Researcher: The target is early nodulin-like protein 8 from Arabidopsis thaliana: QEIGKVSSTLYKVGDLDAWGIPIDAKVYSKWPKSHSFKIGDSLLFLYPPSEDSLIQVTPSNFKSCNTKDPILYMNDGNSLFNLTQNGTLYFTSANPGHCTKYQKLLVSVGTYSAEAEALSPSSAADAPSYQNAFGSIPLSQKS

The starting design is an 86-residue minibinder: SLEEEVESKLKILADNILDIGEKEKGNPPKALEKSKKLFPIFAEWVKENAGGKFPKYIKAFQQLNEKLEKDDLEGALKLAEKLKNQ

How does it sit on the target?

Modeller: All structures and binding effects here are computed by a model rather than measured. On binder helix 1, E5 and K9 meet target L16, while I12, D15, N16 and D19 follow the target loop from Y47 to S50. Binder N16 also reaches target G77 and N78, and binder K23 hydrogen-bonds to target N75. On helix 2, L38, I41 and F42 cover the target's strand residues N78, L44 and L46. Binder W45 rests against target K12, D15 and L16, and binder N49 against that same leucine.

Researcher: What does N16->E + K47->Q do to the binder?

Modeller: It makes binding far less likely, by the model. In the parent, binder N16 hydrogen-bonds to target N78 and the backbone of target Y47, while K47 on helix 2 has no lasting contact. The new design cannot be placed reliably. Glutamate adds a charge and lacks the amide's hydrogen-bond donor, so position 16 is the likelier cause, though the substitutions are not separated.

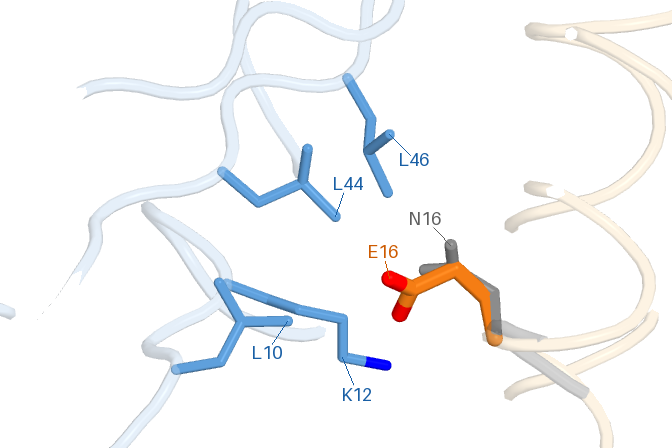
Binder N16->E, with the old side chain in gray, the new one in orange, and target L10, K12, L44 and L46 in blue. Dashes in these pictures mark polar contacts in a single prediction; the description keeps to bonds found in a majority of the models.

Researcher: And P40->E, in helix 2?

Modeller: By the model, this design is about as likely to bind as the parent, which stays. Neither side chain holds a contact with the target. The pose shifts, so that binder K37 gains target A133 while binder E5 leaves target L16 and D17, changes that may balance out.

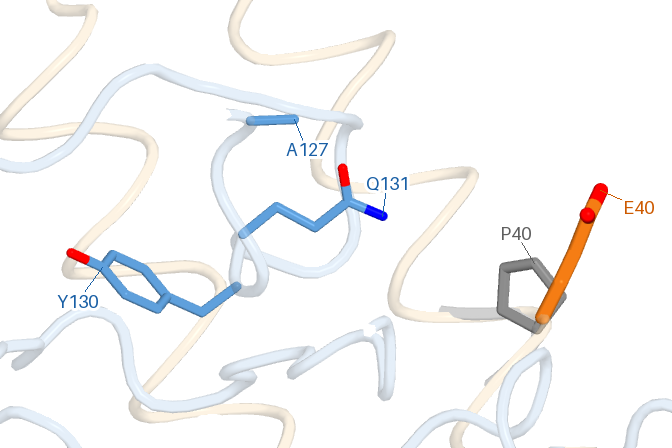
Binder P40->E, shown with target A127, Y130 and Q131.

Researcher: How does W45->V fare?

Modeller: The model rates it as probably less likely to bind, so it is not kept. Valine still touches target K12 and L16 but loses tryptophan's packing and backbone hydrogen bond with target D15. Binder E44 gains a salt bridge to target K12, which may not make up for the shorter reach.

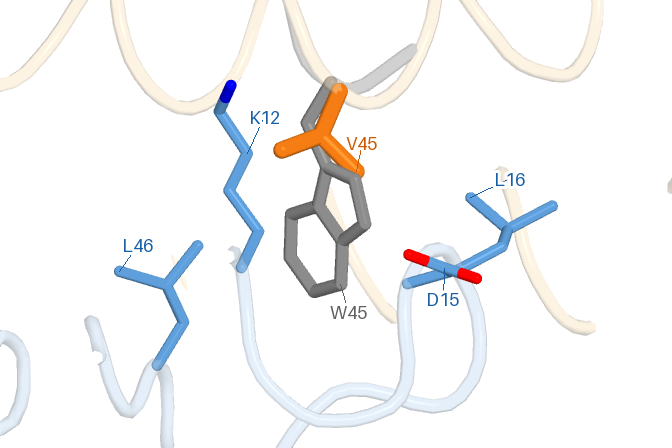
Binder W45->V, shown with target K12, D15, L16 and L46.

Researcher: What about D15->Y + W45->Y in the binder?

Modeller: The predicted chance of binding hardly changes, and the parent stays. At binder position 15, tyrosine trades target P49 and S50 for packing and a hydrogen bond with target E51. Binder Y45 leaves target L16, touches target L46 and hydrogen-bonds to the backbone of target K12. The pose also shifts, so neither substitution can be judged alone.

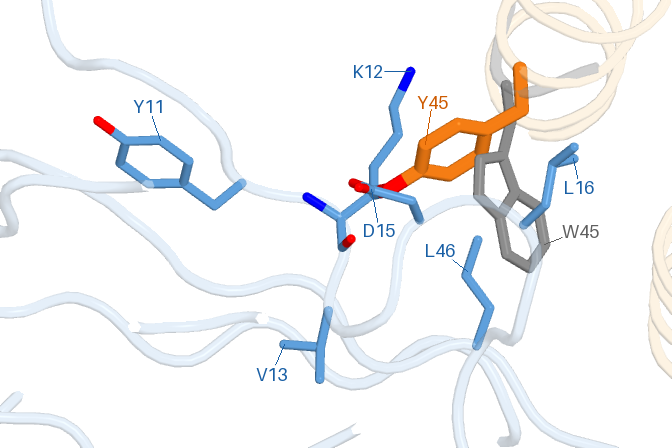
Binder W45->Y, with target residues including K12, D15, L16 and L46.

Researcher: What happens with L38->F?

Modeller: The design is far less likely to bind, by the model, and leucine stays. In the parent, this helix 2 residue lies against target N78. With phenylalanine, no dependable arrangement emerges. A rigid ring may be too bulky for that spot.

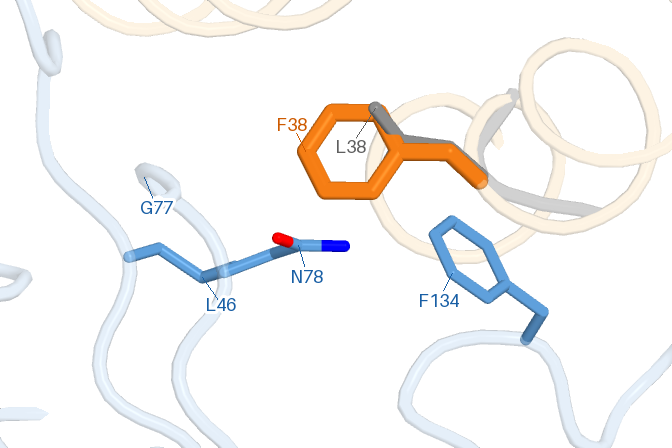
Binder L38->F, shown with target L46, G77, N78 and F134.

Researcher: And I12->V + K47->I?

Modeller: The model finds this pair less likely to bind, so it is dropped. Binder I12 nestles against target Y47 and P48 in the parent, whereas binder K47 has no stable partner. The variant's placement is uncertain. Valine may be too short to fill that hydrophobic contact, but the substitution at 47 could also contribute.

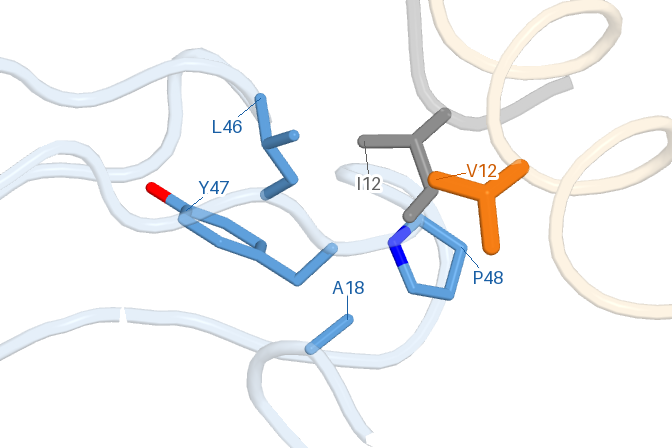
Binder I12->V, shown with target A18, L46, Y47 and P48.

Researcher: What does D19->N + N49->H do?

Modeller: It makes the design far more likely to bind, by the model, and both substitutions pass into the new parent. Binder N19 touches target P49 and binder H49 touches target L16, just as the old residues do, so the contacts do not explain the gain. Removing a negative charge near target D76 might help, as might a ring against the leucine, but neither substitution can take the credit alone.

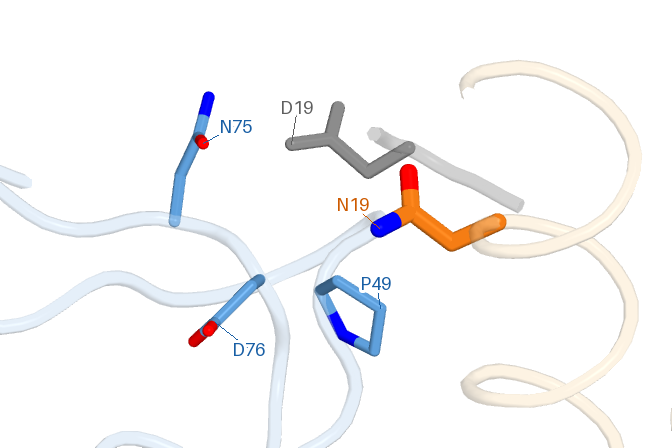
Binder D19->N, shown with target P49, N75 and D76.

Researcher: On that parent, how does W45->S do?

Modeller: Binding becomes far less likely in the model, and tryptophan stays. Here binder W45 spreads across target D15, L16, A18 and L46, while serine only grazes target K12 and L16. The pose moves, binder K9 loses its hydrogen bond to target L16, and binder E48 approaches the like-charged target D126. A small polar group seems unable to cover this patch.

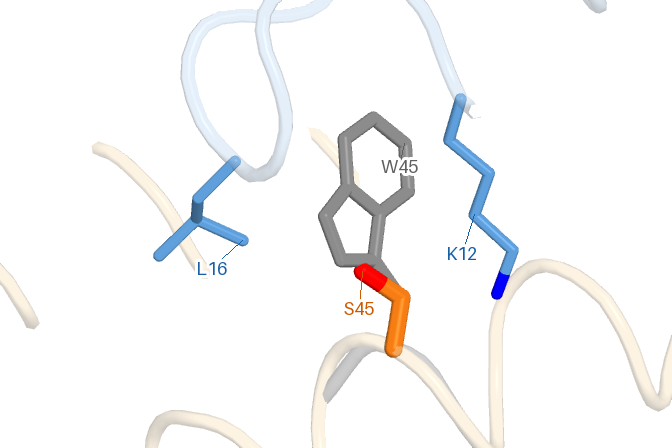
Binder W45->S, shown with target K12 and L16.

Researcher: And N19->I?

Modeller: By the model, it is far less likely to bind, so asparagine remains. Binder N19 sits against target P49, but the isoleucine design has no trustworthy placement. This part of helix 1 may need a polar side chain, or may lack room for one that branches near the backbone.

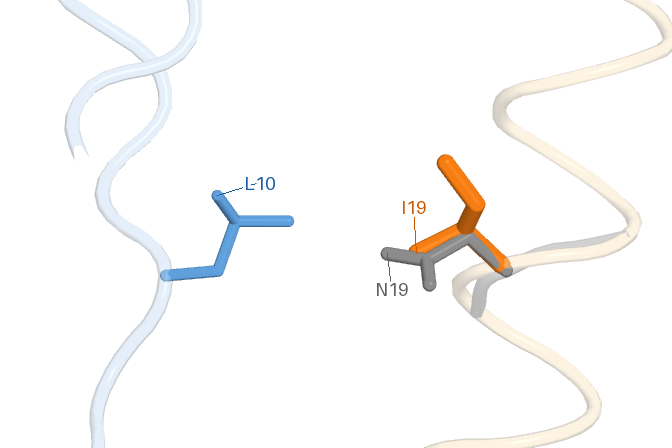
Binder N19->I, shown with target L10.

Researcher: What about binder D15->Y by itself?

Modeller: That design is far less likely to bind, the model says, and is set aside. The aspartate lies against target P48 and P49 and hydrogen-bonds to the side chain and backbone of target S50. With tyrosine the binder finds no clear position, plausibly because those bonds are lost. The earlier tolerance of Y15 comes with Y45 and a different parent, so it appears to depend on context.

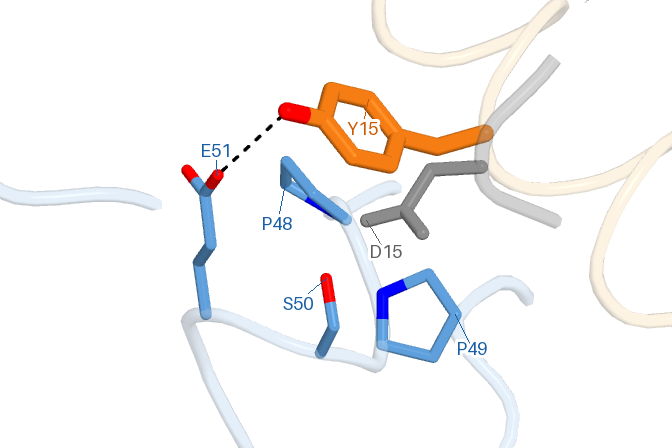
Binder D15->Y, shown with target P48, P49, S50 and E51.

Researcher: How does K9->Y fare?

Modeller: The model makes it far more likely to bind, and it becomes the parent. Lysine at this helix 1 position touches target L16 and hydrogen-bonds to its backbone. Tyrosine gives up that bond but lies across target L16, A18 and L46, taking over the alanine and L46 from binder W45. An aromatic ring probably suits this nonpolar surface better than a flexible, charged chain.

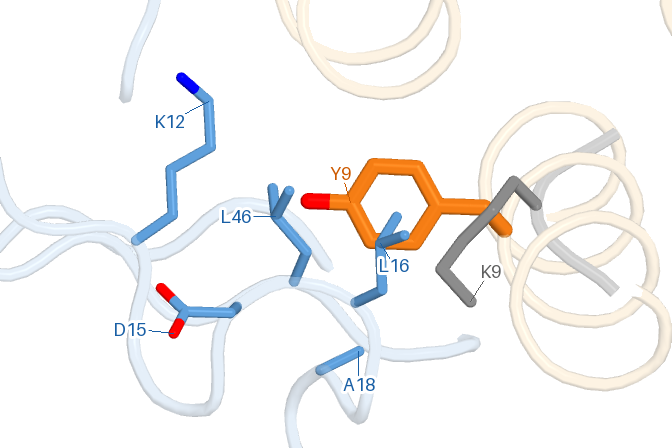
Binder K9->Y, shown with target K12, D15, L16, A18 and L46.

Researcher: What happens with N16->Q + Q63->E?

Modeller: Binding is predicted to be far less likely, and neither is kept. Binder N16 hydrogen-bonds to the target's Y47 and G77 backbone and to its N78, while Q63 on helix 3 has no regular contact. The new complex is too uncertain to read. Glutamine keeps the amide but adds a carbon, which may misalign those bonds, although an effect of E63 cannot be excluded.

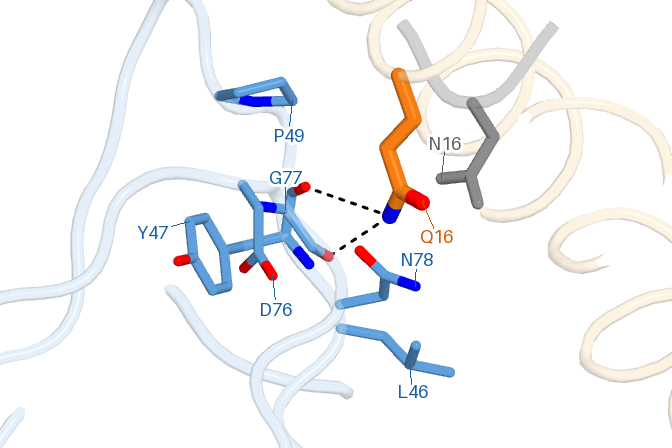
Binder N16->Q, with target residues including Y47, G77 and N78.

Researcher: And L83->F, in helix 4?

Modeller: It is about equally likely to bind, by the model, so the parent stands. Neither residue engages the target steadily. Elsewhere, binder Y9 exchanges target L16 and L46 for target K12, and binder I12 loses target P48, with no evident net effect.

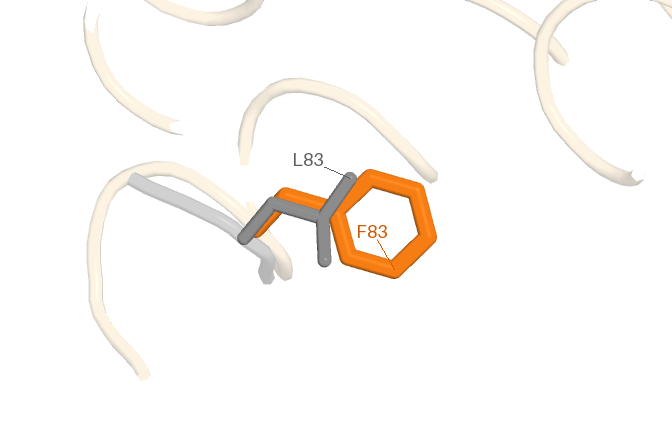
Binder L83->F, with no target residue near enough to be drawn.

Researcher: What does P40->Y do?

Modeller: It leaves the design far less likely to bind in the model, and proline stays. In this parent, binder P40 touches target S140. Tyrosine meets target S136 instead, and the pose shifts: binder Y9 loses target L16, binder I12 loses target P48, and binder D15 nears the negative target E51. Since glutamate is tolerated here on the starting design, the ring's bulk may be what displaces the binder.

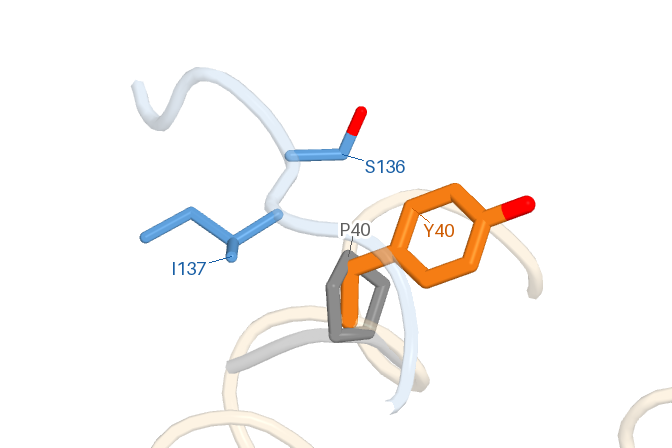
Binder P40->Y, shown with target S136 and I137.

Researcher: How about binder D15->F + K37->M?

Modeller: By the model, the pair is far less likely to bind, and it is not carried forward. Phenylalanine keeps target P48 but loses target P49 and the hydrogen bonds to target S50. On helix 2, M37 touches target F134 as the lysine does. That points to position 15, without isolating it. A new salt bridge from binder K23 to target D76 apparently does not compensate.

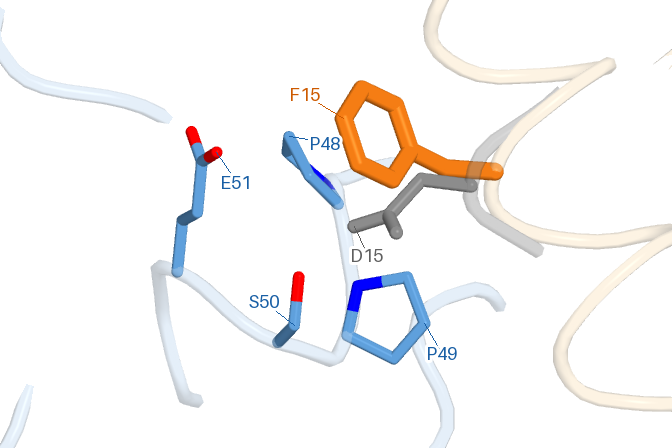
Binder D15->F, shown with target P48, P49, S50 and E51.

Researcher: And L2->M?

Modeller: The modelled likelihood of binding is much the same, so the parent is retained. At the start of helix 1, L2 only brushes target L16, and methionine makes no lasting contact. Binder K37 and I41 pick up target Y130, while binder Y9 loses target L46 and binder I41 loses target L139. Position 2 looks peripheral.

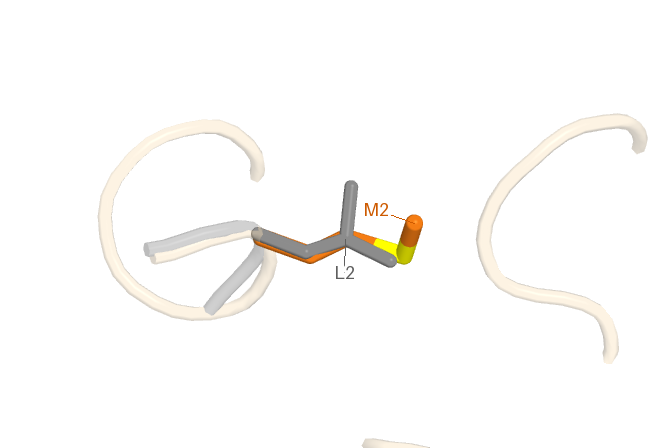
Binder L2->M, with no target residue near enough to be drawn.

Researcher: What happens with W45->M?

Modeller: This design is slightly more likely to bind, by the model, and becomes the parent. Methionine covers target K12, D15 and L16, as tryptophan does, and binder H49 gains contact with target D15. With binder Y9 on the neighbouring nonpolar surface, a long, flexible chain may fit the remaining space a little more easily.

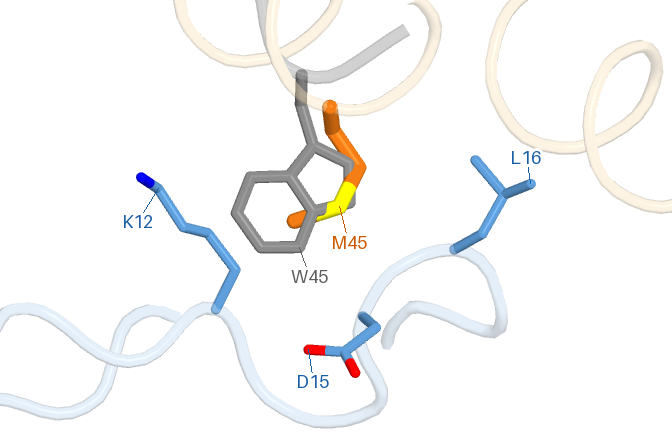
Binder W45->M, shown with target K12, D15 and L16.

Researcher: And F42->M?

Modeller: The model finds it about as likely to bind, so phenylalanine stays. Both side chains rest on target L46, which suggests that the contact needs no ring. Binder N16, N19 and K37 gain hydrogen bonds to the target backbone, while binder L38 loses target N78 and binder H49 loses target D15.

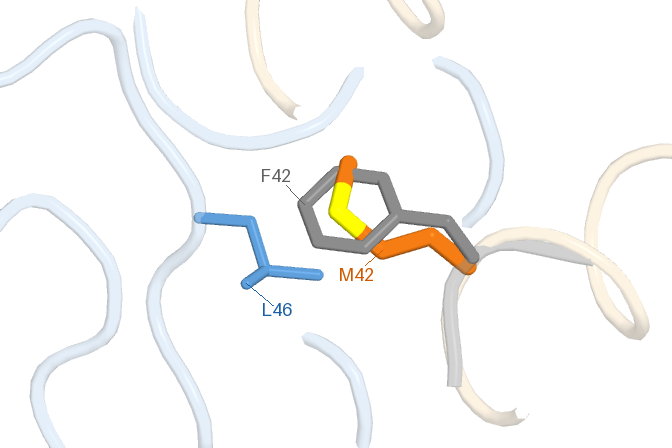
Binder F42->M, shown with target L46.

Researcher: Which design ranks best overall?

Modeller: The one carrying K9->Y + D19->N + W45->M + N49->H, which has a confidently predicted interface and is far more likely to bind than the start, by the model. Its sequence is: SLEEEVESYLKILADNILNIGEKEKGNPPKALEKSKKLFPIFAEMVKEHAGGKFPKYIKAFQQLNEKLEKDDLEGALKLAEKLKNQ

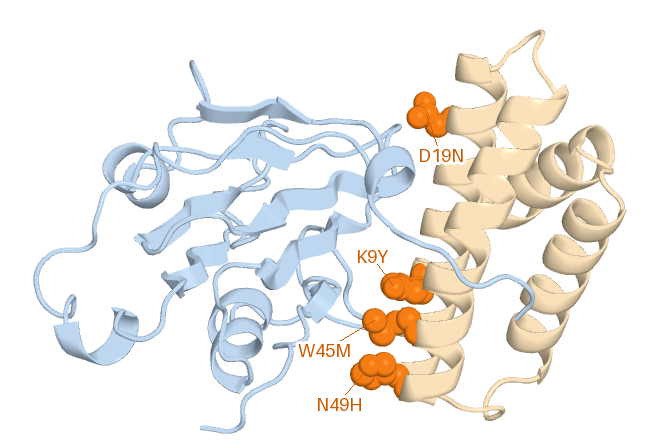
The whole final complex, with the target in pale blue, the binder in pale orange, and side chains that differ from the start as orange spheres.

Researcher: What does this target want from a binder?

Modeller: The predictions favor nonpolar cover over target L16, A18 and L46, with tyrosine at binder position 9. Beside it, position 45 needs enough length to span target K12, D15 and L16, and methionine edges out tryptophan. Binder I12, L38, I41 and F42 complete the packing, with methionine also acceptable at 42.

Along the target's Y47 to S50 loop and at its N78, the predictions favor short polar side chains: binder D15 and N16 for hydrogen bonds, and binder N19 against target P49. The benefit of N19 is seen only together with binder H49, which lies on target D15 and L16.

In the binder, they argue against serine and probably valine at 45, phenylalanine at 38, tyrosine at 40, isoleucine at 19 and, in most settings tried, an aromatic ring at 15. Lengthening residue 16 or shortening residue 12 also looks unfavorable, though that evidence comes only from paired substitutions.